Fitting a helical minibinder to the surface of ClpA

The site on ClpA, the ATP-binding subunit of a bacterial Clp protease, poses a problem of mixed chemistry. Leucine, valine and phenylalanine side chains lie among glutamates, glutamines and asparagines, so a binder has to cover nonpolar surface while accommodating the polar groups beside it.

Target sequence: MLNKELESSLNNAFAQARDKRHEFMTVEHLLLALLDNQSAQDALKACGANLDVIRQELDVFIEQTTPLIAVDDTTRETQPTLSFQRVLQRAVFHVQSSGRNEVSGANVLVAIFSEQESHAAYLLKKNDVSRLDIVNYISHGITKTPKDEPSELFGNTETAEEVSQEDKLENFAN

Starting binder, 74 residues: PISEEMREELREQREELEELIEELEESGDEEEAEELRKLKRRVDRFFENGGNNFEVFMLMLDIMLAIFKVMRKQ

Structure prediction before any mutation:
């Protein structure tokens, strides 16, 4: 199953797109929803992403590019784009191929990178987030720390046992 | 209302669920059978009450994951 947190994030994003009369729910809507999904949010923060910057850029892009359903049109409804569907299907297949049955927001985040021409993938890369960074976080719990900001997790005040315990993540073998 | 293509695909998935439920009941795998029965009830409610393309797509993903889980154990 999609995990409950992911389902909630997607249902809320669809409701918001529908309320705004957006004709399409796109990969950019998906990334915007993931900024409030705990699993994906944790992954992005671990990779050093500025979530406020990404959110602002997504909000502007969606507002400028998403066609609206006419106010008097009662026959049309917000629809997921093919790109949106491909990302979620790809996340499902990737999780299944790794022997897992639950799809998290972080898994979907990785799948966004395969839509290489999407603005969502562009914004992630522009903010120094790569697919490998997210995969490393999921597999090992590795935090990508900016050079100018030593983390207490990576600093000299951390214990050596905590650092050595970080590589207990078996999903790296995927 | 959903497209006829999506409606037909959902009907095909419902038939696949019914076949797997029967196989699981015959093998005594009652917990797995009940998981698939819950999904089948969601499909049946969609055909009774309707829904939108997003809801159908989400349901289809859940069905796909459930089928993969069952097929992997066999």
């Amino acid at each position: 199953m999609l995990n409950k947190e992911l389902e909630s994030s997607l249902n809320n994003a669809f409701a918001q797109a529908r309320d705004k009369r957006h004709e399409f729910m796109t990969v950019e809507h998906l990334l915007l929803a993931l900024l409030d999904n705990q699993s994906a949010q944790d992954a992005l923060k671990a990779c050093g992403a500025n979530l406020d910057v990404i959110r602002q850029e997504l909000d502007v892009f969606i507002e400028q590019t998403t066609p609206l359903i006419a106010v008097d049109d009662t026959t049309r409804e917000t629809q997921p784009t093919l790109s949106f569907q491909r990302v979620l299907q790809r996340a499902v297949f990737h999780v299944q191929s790794s022997g897992r049955n639950e799809v998290s927001g972080a898994n979907v985040l990785v799948a966004i990178f395969s839509e290489q021409e999407s603005h969502a993938a562009y914004l992630l890369k522009k903010n120094d987030v790569s697919r490998l960074d997210i995969v490393n976080y999921i597999s090992h719990g590795i935090t990508k720390t900016p050079k100018d900001e030593p983390s207490e997790l990576f600093g000299n005040t951390e214990t050596a046992e905590e650092v050595s315990q970080e590589d207990k993540l078996e999903n790296f073998a995927n | 209302p959903i497209s006829e293509e999506m409606r037909e695909e959902l009907r095909e998935q419902r038939e696949e669920l019914e076949e797997l439920i029967e196989e699981l009941e015959e093998s005594g795998d009652e917990e797995e059978a009940e998981e698939l029965r819950k999904l089948k009830r969601r499909v049946d409610r969609f055909f009774e009450n309707g829904g939108n393309n997003f809801e159908v797509f989400m349901l289809m993903l859940d069905i796909m994951l459930a089928i993969f889980k069952v097929m992997r154990k066999q």

Nothing here is measured in a laboratory: both the structures and the effects of the changes are computed. Each step modifies the reference, meaning the best design so far, and is compared with it.

Step 1. The changes are D62E/L65Y/F68Y, all in the binder's third helix. Asp62 touches the target's Met1, hydrogen-bonds to its Leu2 backbone and lies near the like charge of its Glu7. Leu65 rests on target Met1, Leu2, Val92 and Val103, and Phe68 on target Phe93 and Gln96. Computed binding stays about level, and the reference stands. Glu62 remains near Glu7, Tyr65 gives up Leu2 and Val103 but reaches Gln96, and Tyr68 keeps the old partners. Gains and losses may cancel.

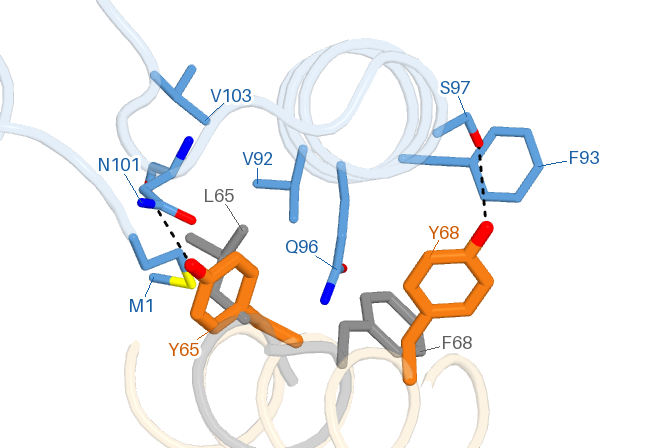
L65Y/F68Y near target Met1, Val92, Phe93 and Gln96, with old side chains gray, new ones orange and target residues blue. In every panel, a dashed line is a polar contact in that particular model; the text goes by what most predictions agree on, which may be fewer bonds.

Step 2. F57Q replaces a third-helix ring that lies against the target's Phe84, Gln85, Leu88 and Gln89. The change is predicted to weaken binding severely and is dropped. No reliable bound arrangement emerges. A polar amide is probably a poor cover for the nonpolar Phe84 and Leu88.

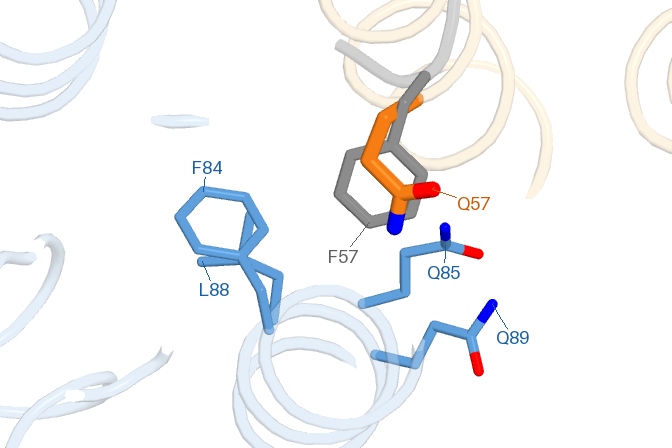
F57Q with target Phe84, Gln85, Leu88 and Gln89.

Step 3. L61M/K69S alters binder Leu61, which touches the target's Leu88 and Gln89, and binder Lys69, which touches its Asn101. The variant underperforms badly in silico and is set aside. Yet Met61 keeps the old partners and adds Leu2 and Val92, while Ser69 hydrogen-bonds to Asn101. These contacts do not explain the loss, and neither change can be blamed alone.

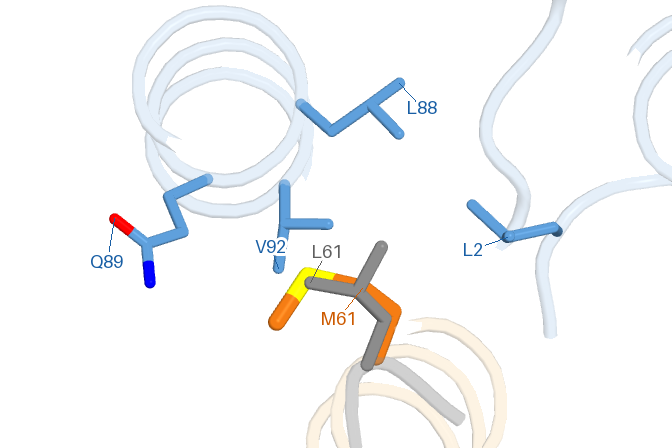
L61M with target Leu2, Leu88, Gln89 and Val92.

Step 4. E32M changes a second-helix glutamate that has no lasting contact with the target. The predicted effect is negligible, so the reference is unchanged. Met32 also stays off the interface, which probably explains the indifference.

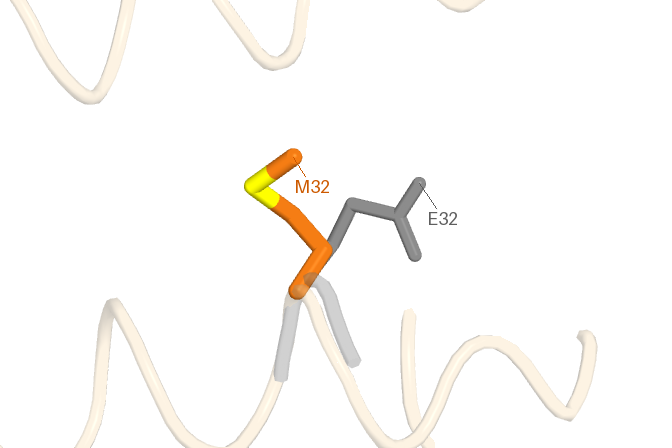
E32M, with no target residue close enough to draw.

Step 5. F57I/D62N/K69E alters the binder's ring beside target Phe84 and Leu88, its acid near target Glu7, and its lysine against target Asn101. Computed binding goes up, and this design becomes the reference. Ile57 sits on Pro80 and Gln85. Asn62 keeps the bond to the Leu2 backbone and adds one to Glu7, and Glu69 hydrogen-bonds to Asn101. Binder Arg42, in the second helix, also forms a salt bridge with Glu7. Relief of the repulsion between acids is a plausible cause, although the changes share the credit.

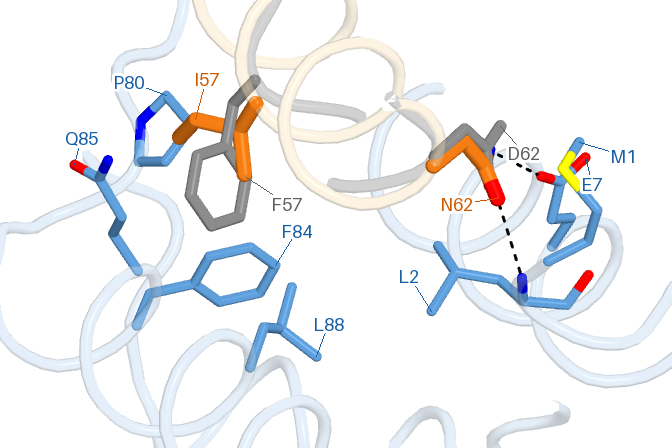
F57I/D62N with target Met1, Leu2, Glu7, Pro80, Phe84 and Gln85.

Step 6. F54W/L61R changes two nonpolar residues of the third helix. Phe54 nestles among the target's Leu10, Asn11, Phe14, Met25, Pro80 and Phe84, while Leu61 meets its Leu2, Leu88, Gln89 and Val92. The predicted effect is strongly negative, and the pair is discarded. The complex cannot be modelled with confidence. Tryptophan may be too large for the pocket, arginine may bring charge into a nonpolar patch, or both.

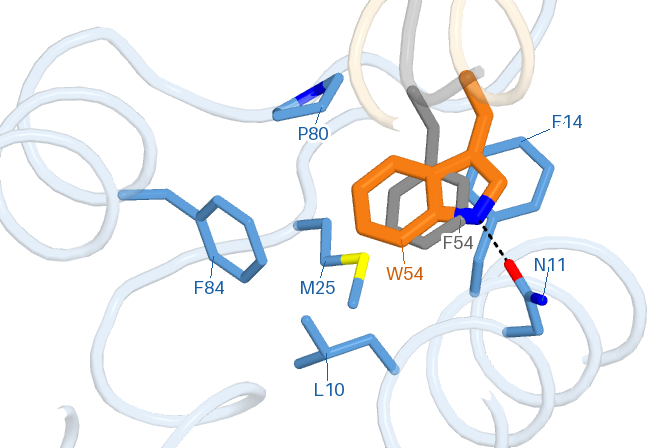
F54W with target Leu10, Asn11, Phe14, Met25, Pro80 and Phe84.

Step 7. In R42N/N52K/N62L, the outgoing Arg42 and Asn62 both engage the target's Glu7, and Asn62 also bonds to its Leu2 backbone. Asn52, in a binder loop, touches target Phe14 and hydrogen-bonds to target Glu77. Computed binding falls steeply, leaving the reference in place. Again there is no dependable model of the complex. Placing leucine beside Glu7 while removing its polar partners could be costly, though Lys52 may also contribute.

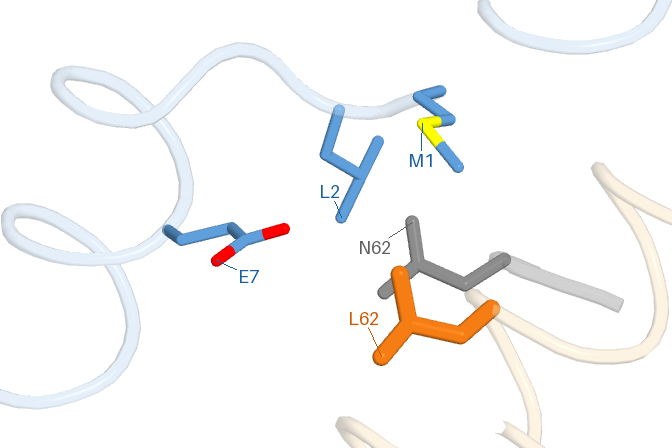
N62L with target Met1, Leu2 and Glu7.

Step 8. M64L exchanges a third-helix methionine lying on the target's Val92 and Phe93. Predicted binding hardly moves, and the change is not kept. Leu64 touches the same residues, suggesting that either nonpolar side chain serves.

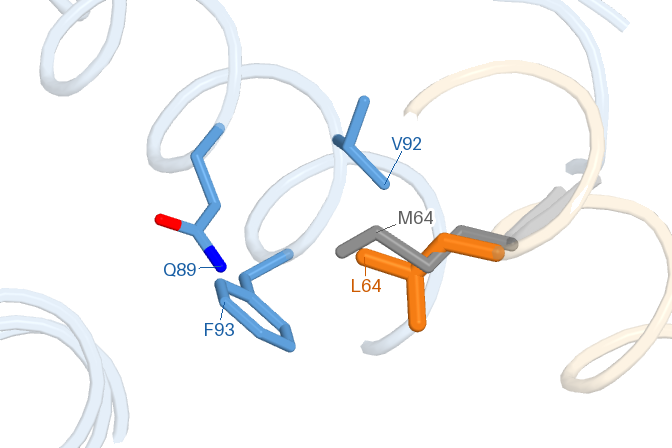
M64L with target Gln89, Val92 and Phe93.

Step 9. P1S replaces the binder's first residue, which only grazes the target's Gln79. The variant outperforms the reference in silico and takes its place. Ser1 has no persistent target contact, so the contacts offer no explanation for the gain.

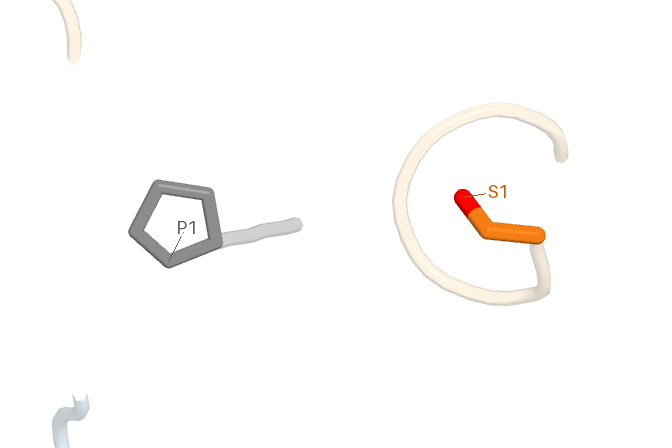
P1S, with the old binder laid onto the new pose and no target residue close enough to draw.

Step 10. L65Y/F68Y returns, now on a different reference and without D62E. Binder Leu65 covers the target's Met1, Leu2, Val92 and Val103, and Phe68 touches its Gln96. The pair is predicted to impair binding greatly and is rejected. Tyr65 leaves Leu2 and hydrogen-bonds to the target backbone at Arg100, Asn101 and Glu102, while Tyr68 bonds to the Gln96 backbone. The new bonds evidently do not ensure a better fit. Since the same pair was tolerated in step 1, its effect seems to depend on the surrounding binder sequence.

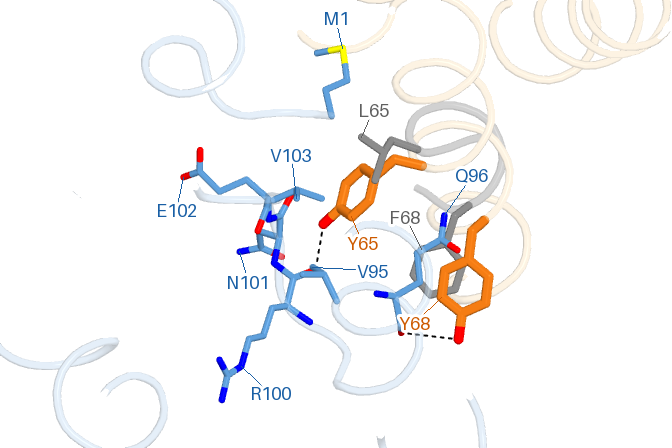
L65Y/F68Y with target Met1, Gln96, Arg100, Asn101, Glu102 and Val103.

Step 11. M64L/L65A alters binder Met64, which touches the target's Val92, Phe93 and Gln96, and binder Leu65, still on the patch around its Leu2 and Val103. The variant performs much like the reference in silico and is not adopted. Leu64 keeps Val92 and Phe93, but Ala65 reaches only Met1. Binder Ala66 now touches Met1 too, and binder Arg72 bonds to Asn101. These additions may compensate, or Leu65 may matter less than its broad contact suggests.

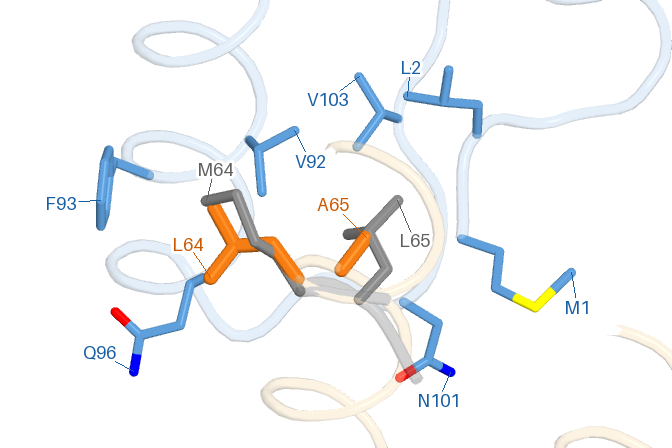
M64L/L65A with target Met1, Leu2, Val92, Phe93 and Val103.

Step 12. N53P/N62K replaces two binder asparagines. Asn53, at the start of the third helix, hydrogen-bonds to the target's Gln79, and Asn62 bonds to its Leu2 backbone. The changes are predicted to strengthen binding and are carried forward as the new reference. Pro53 lies against Glu77 and Gln79, and Lys62 forms a salt bridge with Glu7 as Arg42 loses its own. The binder's first helix also gains contacts, Ile2 with Gln79 and Met6 with Leu82 and Gln85. Proline often suits a helix start and lysine complements an acid, so either could be responsible.

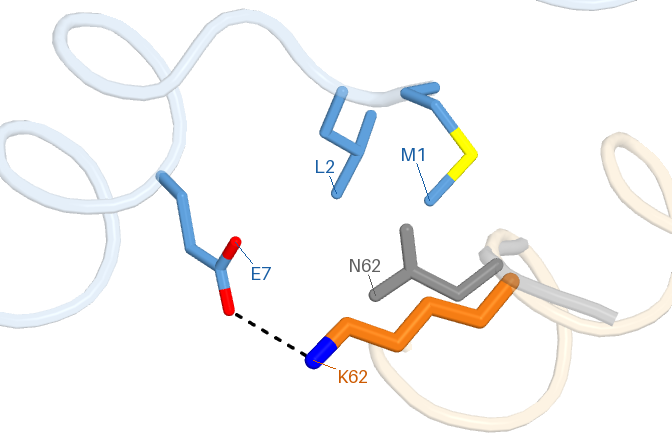
N62K with target Met1, Leu2 and Glu7.

Step 13. E35I changes another second-helix glutamate with no regular partner on the target. Computed binding is essentially unchanged, and the reference stays. Ile35 finds no partner either, consistent with a position outside the interface.

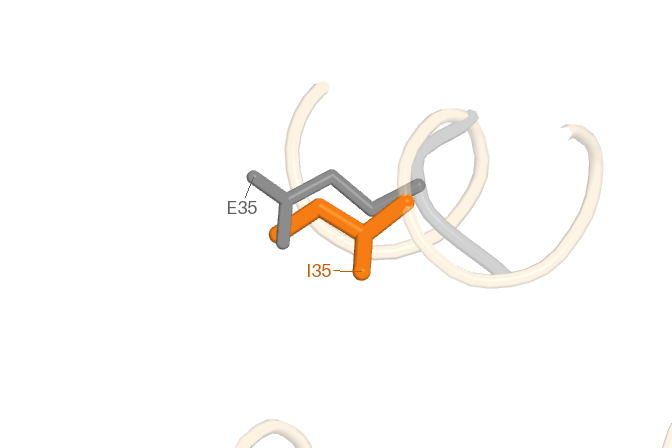
E35I, with no target residue within drawing range.

Step 14. P53I/L65I replaces the binder's proline against target Glu77 and Gln79 and its leucine against target Met1, Leu2, Val92 and Val103. The predicted effect is large and negative, so neither change is retained. Ile53 touches Pro80 and makes a backbone hydrogen bond to Glu77, while Ile65 loses Val103. The first helix gives up contacts with Gln79, Leu82 and Gln85. The earlier tolerance of Ala65 casts suspicion on the loss of proline, but isoleucine's branch near the backbone could also fit poorly at 65.

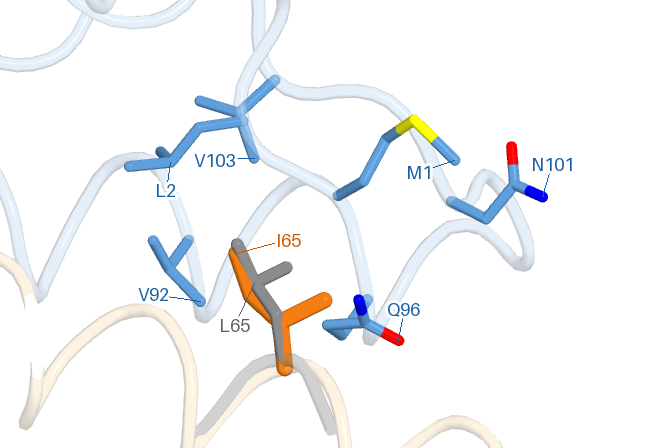
L65I with target Met1, Leu2, Val92 and Val103.

Step 15. E12K/I57F changes Glu12, a first-helix residue without sustained target contact, and Ile57, which sits on the target's Pro80, Phe84 and Gln85. Computed binding goes down, and the reference holds. Lys12 stays clear of the target. Phe57 reaches Leu88 and Gln89 but leaves Pro80, and binder Ile2 and Met6 lose touch with Leu82. The larger ring may displace the first helix, although the charge reversal is not ruled out.

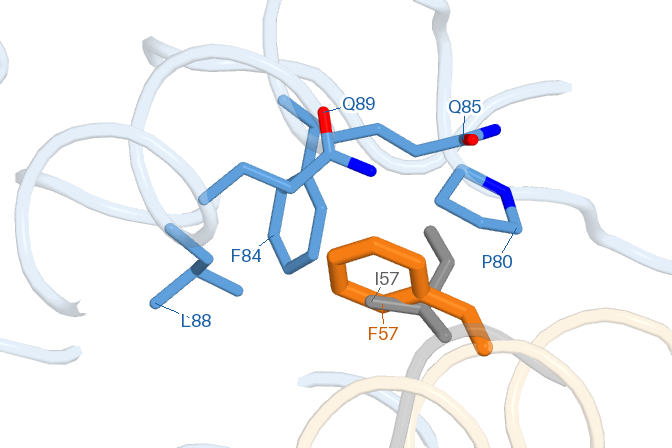
I57F with target Pro80, Phe84, Gln85, Leu88 and Gln89.

Step 16. M58R replaces a third-helix methionine resting on the target's Glu7 and Leu10. The variant underperforms in silico and is not kept. Arg58 hydrogen-bonds to Asn11 instead of pairing with Glu7 and no longer covers Leu10, while binder Phe54 loses target Met25. Nonpolar packing appears to be worth more here than the new bond.

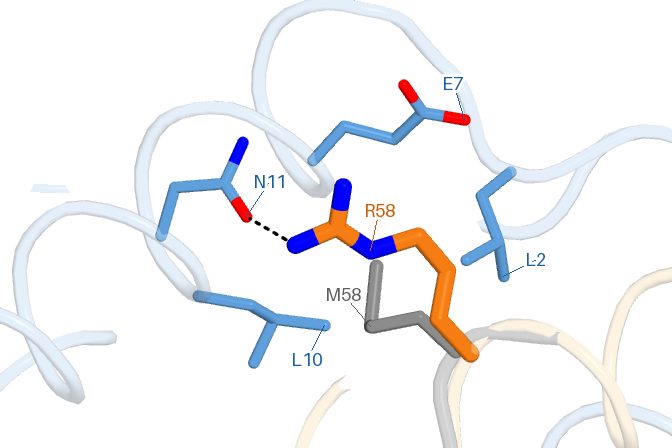
M58R with target Leu2, Glu7, Leu10 and Asn11.

Step 17. I57F/F68L alters binder Ile57, on the target's Pro80, Phe84 and Gln85, and binder Phe68, on its Val92 and Gln96. The pair is predicted to weaken binding and is dropped. Phe57 adds Leu88, and Leu68 trades Val92 for Phe93. As in step 15, Ile2 and Met6 lose Leu82. The recurrence points toward the ring at 57, though that change is never made alone.

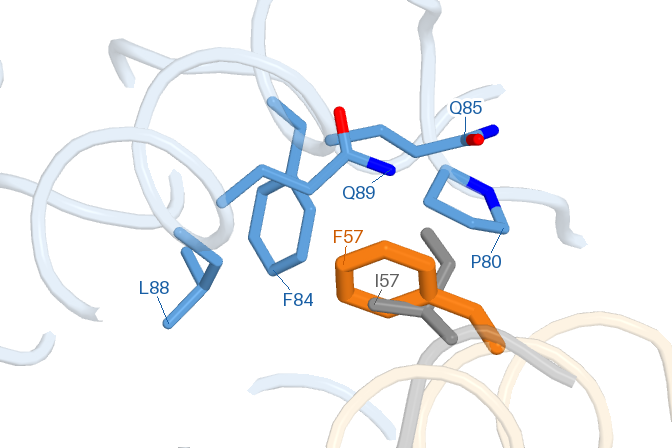
I57F with target Pro80, Phe84, Gln85, Leu88 and Gln89.

The best design is the one from step 12. It differs from the start by P1S/N53P/F57I/D62K/K69E, far outperforms it in silico, and has a confidently predicted interface.

Final binder: SISEEMREELREQREELEELIEELEESGDEEEAEELRKLKRRVDRFFENGGNPFEVIMLMLKIMLAIFEVMRKQ

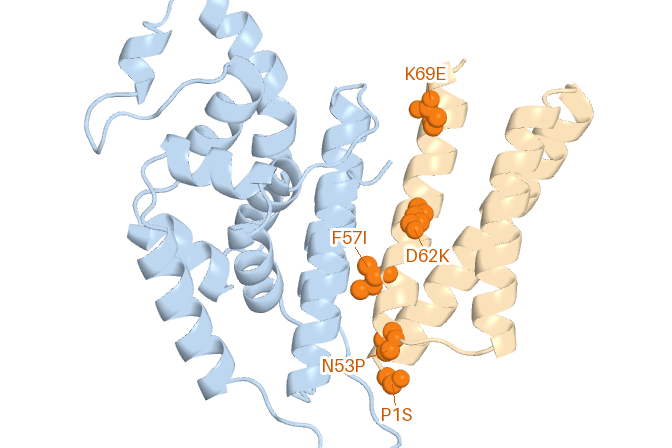
The whole final complex, with the target pale blue, the binder pale orange and side chains that differ from the start shown as orange spheres.

The predictions favor a nonpolar face along the binder's third helix. Phe54 fills the pocket at target Leu10, Phe14, Met25 and Phe84, Met58 covers Leu10, and Leu61 lies on Leu2 and Leu88. At binder position 57, isoleucine appears preferable to phenylalanine, perhaps because it lets first-helix Ile2 and Met6 reach target Leu82. Binder positions 64, 65 and 68 cover the region around target Val92, with some latitude for leucine at 64 and alanine at 65.

Around this face, the favored design puts proline at 53 beside target Glu77 and Gln79, lysine at 62 opposite target Glu7, and glutamate at 69 bonded to target Asn101, though each arrived with other changes. Serine at 1 is favored for reasons the contacts leave open, while positions 32 and 35 seem to matter little.

The clearest changes to avoid are glutamine at 57 and arginine at 58. Combinations that enlarge Phe54, replace Leu61, remove Pro53 or strip Glu7 of its polar partners also fare poorly in the predictions, and paired tyrosines at 65 and 68 are at best neutral. Extra hydrogen bonds alone do not promise stronger predicted binding at this site.